User: How does this minibinder sit on its target, a DUF6950 domain-containing protein from Pseudomonadota?

Target: MACAVTPDRVMAEVERVMSRPFEWGPRDCCSAACDVFAALWGFDPMARFRGYRGARDALRLMADGGGLPKLCAQVSRETGLIEGHAPGGFGLTAIEGLPSLLICITPGTWAGKTLRGFALVRSADKGWCLAQTASDLDRPSGLCRPA

Starting binder: MSTISANTLLQMLAKQLGMTLPAIDSPEERRRARRRLAERLREVGLEDVALDVERIDESDVSVETAERLLEEIEDSGAYERVAERHGSRARLAA

Computed backbone of the complex, before any changes:
Amino acid sequence: MACAVTPDRVMAEVERVMSRPFEWGPRDCCSAACDVFAALWGFDPMARFRGYRGARDALRLMADGGGLPKLCAQVSRETGLIEGHAPGGFGLTAIEGLPSLLICITPGTWAGKTLRGFALVRSADKGWCLAQTASDLDRPSGLCRPA
Amino acid sequence: MSTISANTLLQMLAKQLGMTLPAIDSPEERRRARRRLAERLREVGLEDVALDVERIDESDVSVETAERLLEEIEDSGAYERVAERHGSRARLAA
């Protein structure tokens, strides 16, 4: 039902969200990735940071959080994400030399926001995903909850 | 004290100016990036910012300096003019 997050669905959301021009705040490397994530999973990892405008505010958020890697680790703890690569997860690397959030299409293929669209890259420095089925855990159905 | 890498700042400035810079992996690449950014800044009438960008010779820059440079570009309206040239849709500030 609404819980199947496949590479094709992730790519469709990436194309929808990231095809518009870059804008610090509503559609930058972090907010665009988190918009895709929220469309797939129903919650926004950066919800408490939304509302900033312009590159200055984005810089201050990163600096106050100790950099994007620390922010990602903090957000993953707050939202129950685990380290891992899975379709629809988010990751961290540099896109065009800028530290950026990515969305995993499938392990080995990641999308990140550029000025005019998105770019596909082969790896992320780190990735986080929902704990769908941790091997050996008793979690029912993992990624999705009935409405 | 809070700092940001000079390479990250240069890439942020490039985004503000509608430029794509290659990855900066050496001091020589950083010098080229600074020159390209300064030239672009002069093209859009931001001589004082161009001079400040040319003065970035350390590997790290204070957050205060980075914020000032980004703010000057935003306050000038240059970012909105660049966005209009690159996008077919008018950008409404959020």

Reply: Mainly through helices 1 and 4. On binder helix 1, M12 and K15 lie against target W24, while T8 and Q11 meet the target loop spanning E96 to P99. Binder helix 4 follows a target helix, with L70 against its A55 and L59, and E67 salt-bridged to its R60. All structures and outcomes here are computed predictions, and none has been measured.

User: What does Q16A/E67R/E74K do?

Reply: The modelled interface deteriorates sharply, and the variant has no reliable placement. In the parent, Q16 hydrogen-bonds to target W24, E74 to the backbone of target A55, and E67 pairs with target R60. Turning two acids into bases near target R56 and R60 probably creates repulsion, though the three effects cannot be separated.

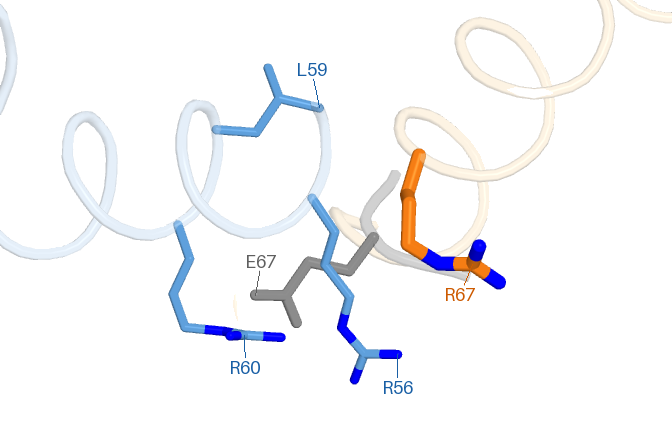
Binder E67R beside target R56, L59 and R60, with the old side chain gray, the new one orange and target residues blue. Dashes in these pictures mark polar contacts in a single prediction; a bond that most other predictions lack is treated as absent in the text.

User: And Q11R/K15R/Q16A, all in helix 1?

Reply: Predicted affinity decreases greatly. The parent's Q11 hydrogen-bonds to the backbone of target E96 and touches L98, while its K15 rests against target F22 and W24. Arginine's broad tip may fit these spots poorly, and alanine cannot make Q16's hydrogen bond. With the new pose uncertain, no single cause stands out.

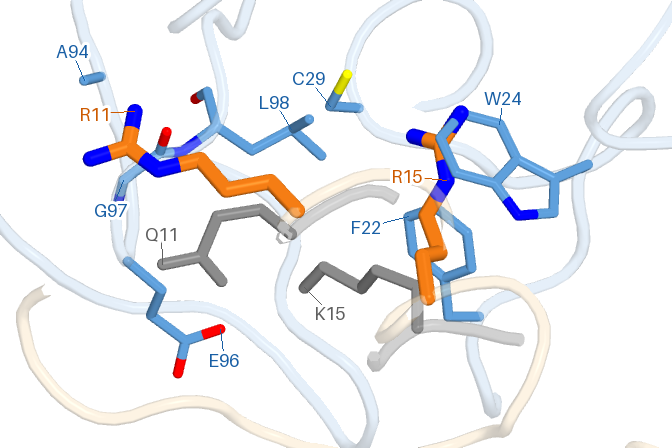
Binder K15R and Q11R, overlaid on the parent's pose, near target F22, W24, E96 and L98.

User: What about T8S/E71N?

Reply: The modelled interaction gets weaker, with no dependable pose. Binder T8 normally contacts target P99, and binder E71 lies along target R56. Serine lacks threonine's methyl group, and asparagine is shorter than glutamate and uncharged, so either could loosen the fit.

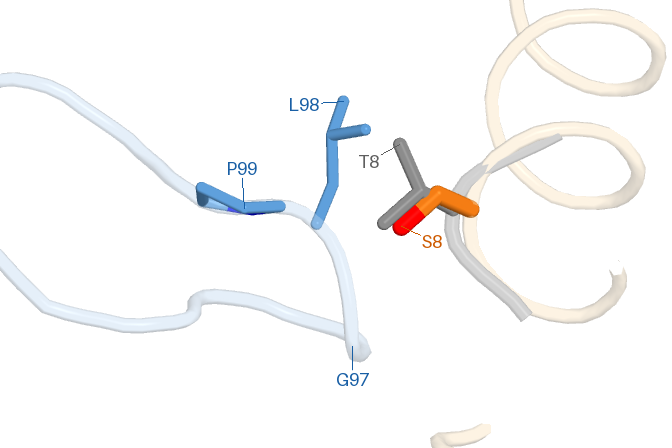
Binder T8S beside target G97, L98 and P99.

User: How does L21M/A66V/E67Q fare?

Reply: Predicted affinity decreases, and the binder's position becomes uncertain. The parent's L21 and A66 only graze target E96 and L59, respectively. Its E67 has more to lose, since glutamine keeps the shape but cannot form the salt bridge to target R60. That is a plausible cause, though not an isolated one.

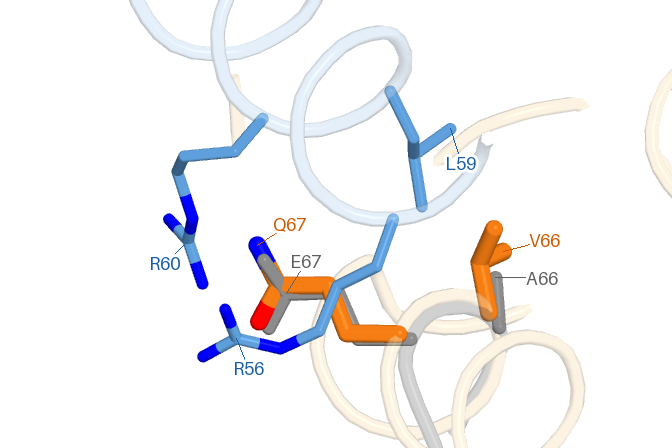
Binder E67Q and A66V, overlaid on the parent's pose, with target R56, L59 and R60.

User: What happens with L70W alone?

Reply: The modelled interaction gets much weaker, leaving no convincing pose. Binder L70 nestles against target A55 and L59. Tryptophan is also hydrophobic, but its large, rigid rings probably cannot fit between the two helices.

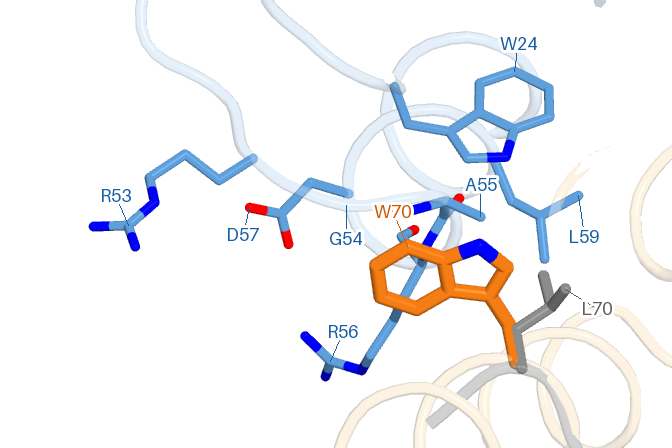
Binder L70W, overlaid on the parent's pose, among target residues including A55, R56 and L59.

User: And L70G/R89K?

Reply: Here the modelled interface deteriorates badly, and no pose can be trusted. Glycine removes the side chain that meets target A55 and L59, and may destabilize binder helix 4. Lysine at binder 89 keeps a positive charge where the parent has one near target R27. Taken with the tryptophan result, this suggests position 70 needs a medium-sized hydrophobic residue.

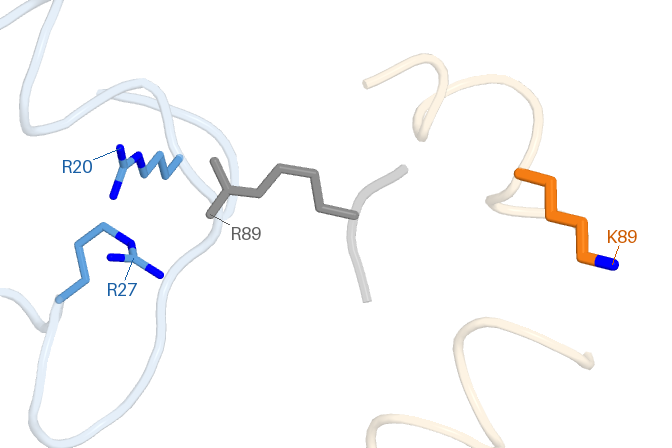
Binder R89K, overlaid on the parent's pose, with target R20 and R27.

User: What comes of I24P/R89E?

Reply: Predicted affinity increases, and this variant becomes the parent. Neither new residue makes a lasting target contact. Replacing binder R89 removes a like charge near target R27, and proline may stiffen the binder loop; either could help. Elsewhere, binder M1 gains contact and a backbone hydrogen bond with target A63, while binder M12 loses touch with target M62 and binder Q16 loses its hydrogen bond to target W24.

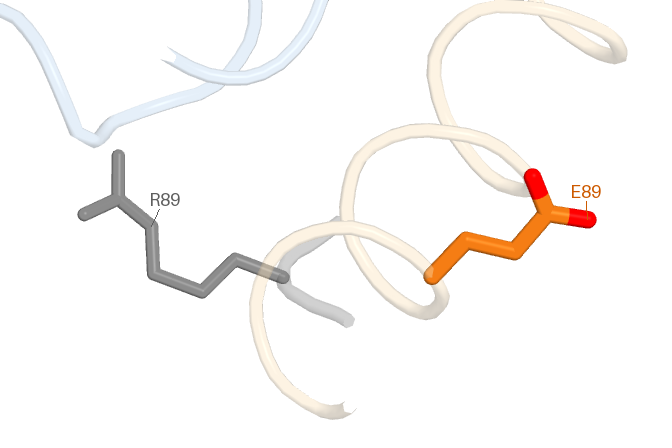
Binder R89E, with the old binder overlaid on the new pose and no target residue close enough to be drawn.

User: What does A23P do in that same loop?

Reply: Predicted affinity is essentially unchanged, so the parent stays. Binder A23 just brushes target E96, and proline settles against it more fully, but the extra contact brings no evident benefit.

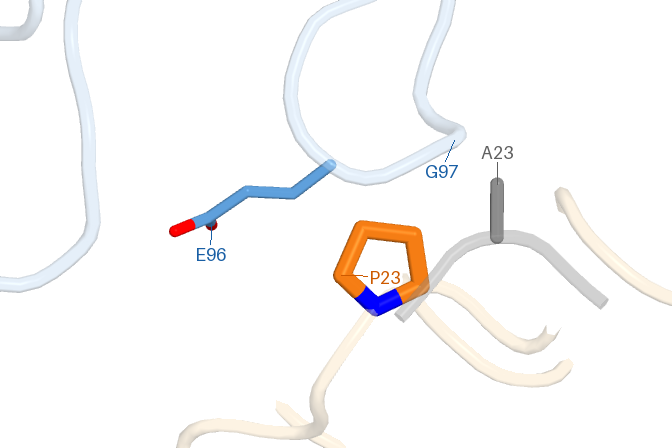
Binder A23P beside target E96 and G97.

User: And G18Y/A23Y?

Reply: The modelled interaction gets far weaker, with no settled placement. The parent's G18 and A23 sit at the fringe, skimming target L115 and E96, respectively. Two bulky rings may crowd that edge, or the binder loop may need glycine's flexibility.

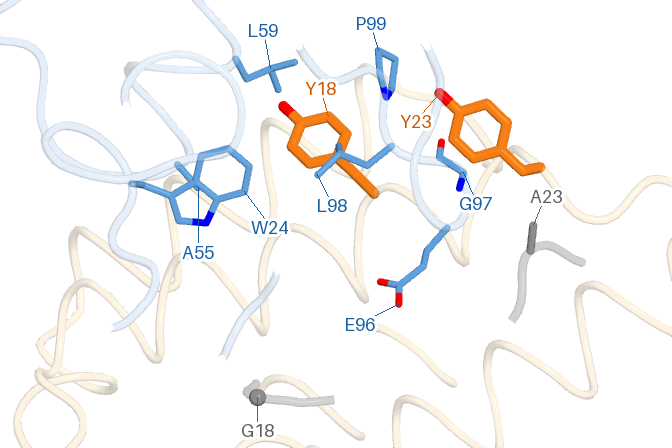
Binder A23Y and G18Y, overlaid on the parent's pose, with target residues including W24, E96 and L98.

User: How about Q11V/T20Y?

Reply: A large decrease in predicted affinity follows, and the pose is unresolved. In this parent, Q11 lies against target G97 and L98, while T20 hardly reaches target L115. Valine is shorter than glutamine and less suited to a helix, and tyrosine adds bulk to the loop. Either may be responsible.

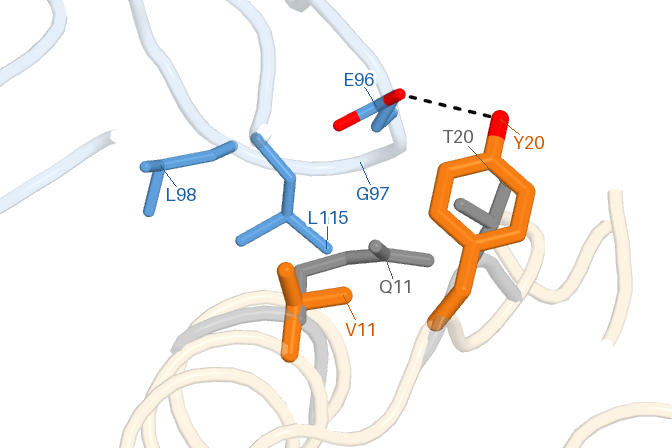
Binder Q11V and T20Y with target E96, G97, L98 and L115.

User: What does N7D change?

Reply: The modelled interface deteriorates. Binder N7 lightly touches target G97, whereas aspartate holds no consistent contact, although binder M12 regains target M62. The new negative charge may be unwelcome near target E96, but the contacts alone do not establish that.

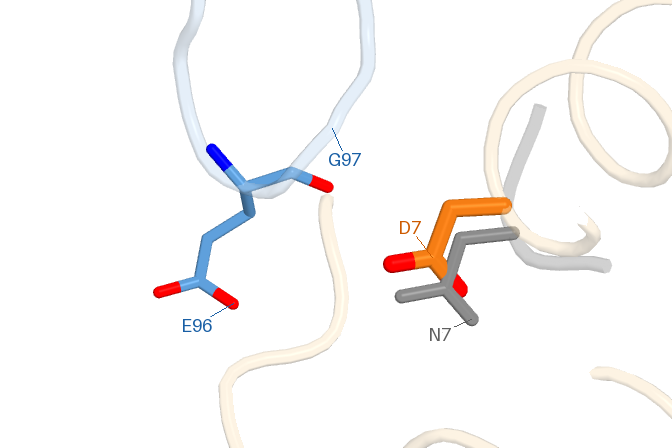
Binder N7D near target E96 and G97.

User: What is the result of Q16A/L51D/S88H?

Reply: The modelled interaction gets stronger, and all three substitutions enter the parent. Binder Q16 rests on target A55, whereas alanine just grazes target W24, and binder E74 gains contact with target A55. Binder positions 51 and 88 stay clear of the target before and after. No one substitution can take the credit, but Q16A's presence here suggests its partners mattered in the two earlier losses, albeit on a different parent.

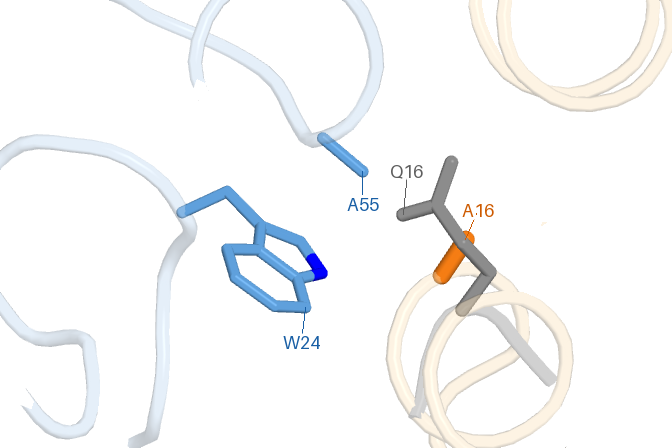
Binder Q16A beside target W24 and A55.

User: How does T20L/E67Q turn out?

Reply: Predicted affinity decreases steeply, and the binder finds no reliable position. The parent's E67 now forms salt bridges with both target R56 and R60, which neutral glutamine cannot do. Binder T20 has only a glancing contact with target L115, so the lost charge is the likelier cause.

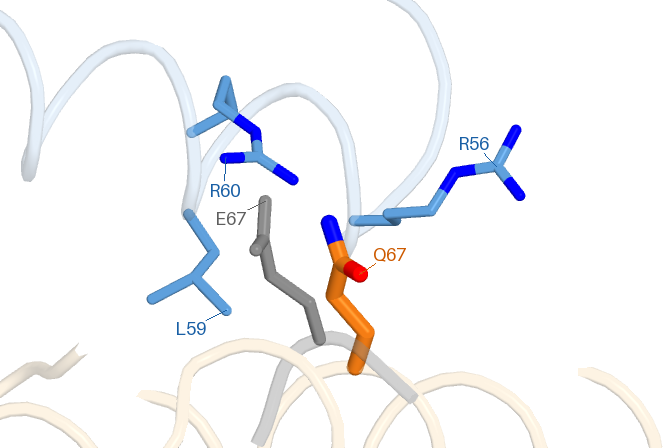
Binder E67Q with target R56, L59 and R60.

User: And M19V/T20L/E67Y?

Reply: Again the modelled interface deteriorates severely, without a credible pose. Binder M19 and T20 only skim target L115, while tyrosine at binder 67 gives up both salt bridges. Every variant replacing E67 fares worse, which points to a need for its charge, though each carries other substitutions too.

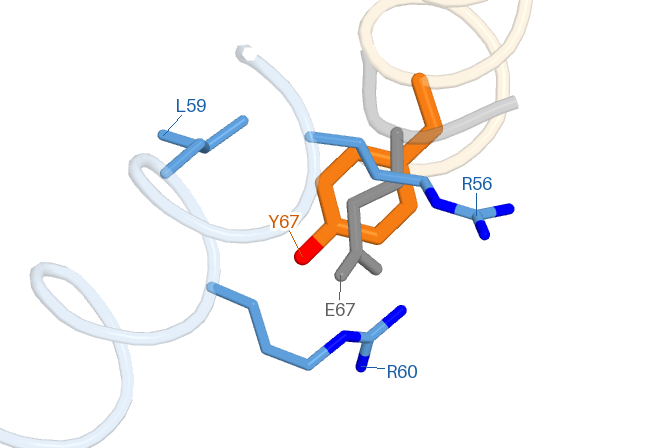
Binder E67Y with target R56, L59 and R60.

User: What about V63A by itself?

Reply: The modelled interaction gets much weaker, and the placement becomes unreliable. The binder's valine contacts target L59 and the target's own A63. Losing just two methyl groups probably leaves this hydrophobic patch poorly covered.

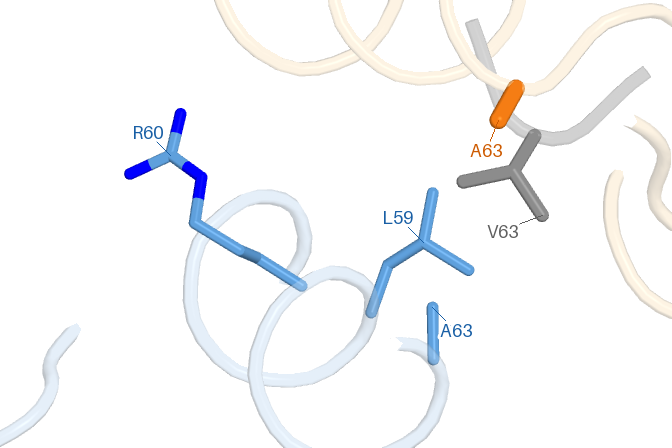
Binder V63A beside target L59, R60 and A63.

User: And Y79A, in helix 5?

Reply: The modelled interface improves, making this variant the parent. Binder Y79 hydrogen-bonds to the backbone of target F22 in the starting design, but by now scarcely touches that residue. Alanine makes no lasting contact, and binder M1 gains one with target G67. Removing the ring may let the binder settle differently, though the contacts do not clearly explain the gain.

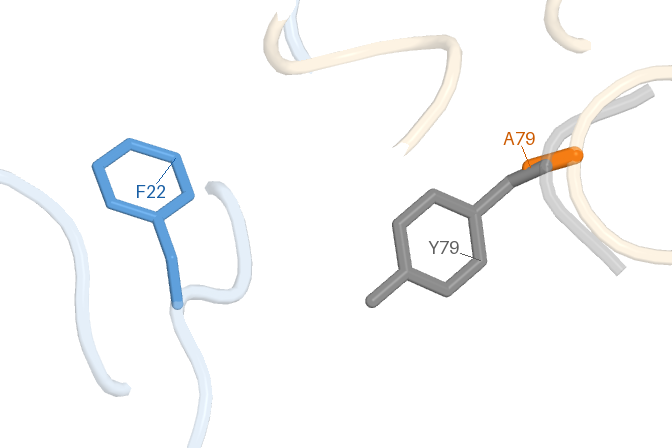
Binder Y79A near target F22.

User: Which design is best overall?

Reply: The one carrying Q16A/I24P/L51D/Y79A/S88H/R89E. Its predicted affinity is far above the start's, and its interface is modelled with confidence.

Final binder: MSTISANTLLQMLAKALGMTLPAPDSPEERRRARRRLAERLREVGLEDVADDVERIDESDVSVETAERLLEEIEDSGAAERVAERHGHEARLAA

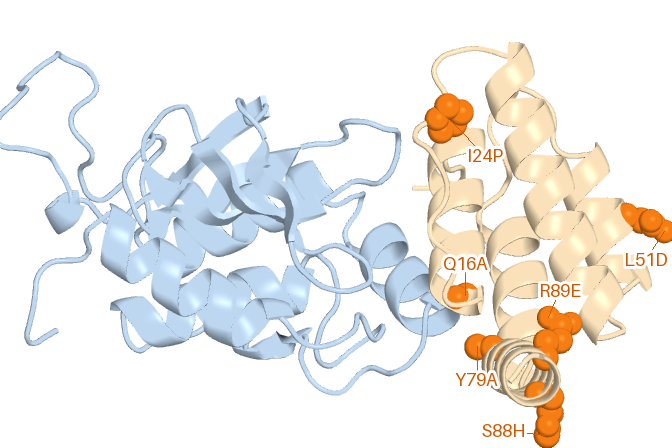
The whole final complex, with the target pale blue, the binder pale orange and side chains that differ from the start as orange spheres.

User: So what does this target want from a binder?

Reply: The predictions favor compact hydrophobic side chains against the target helix, with acids beside its arginines. Binder V63 and L70 flank target L59, and single substitutions argue against shrinking the first or enlarging the second. Binder E67 pairs with target R56 and R60, E71 lies along R56, and E74 hydrogen-bonds to the backbone of target A55 and R56.

On helix 1, the favored design keeps hydrophobic M12 against target W24, A55 and L59, and K15's long chain across target F22, W24, L98 and L115. Binder T8 hydrogen-bonds to the backbone of target G97, Q11 meets target L98, and M1 anchors the binder's tip at target A63.

The predictions disfavor aspartate at binder 7 and, less certainly, losing the charge at 67 or adding tyrosines to the loop after helix 1. The gains come with changes around the edges or away from the interface, including alanines at 16 and 79 and removal of the positive charge at 89, while the central side chains stay the same.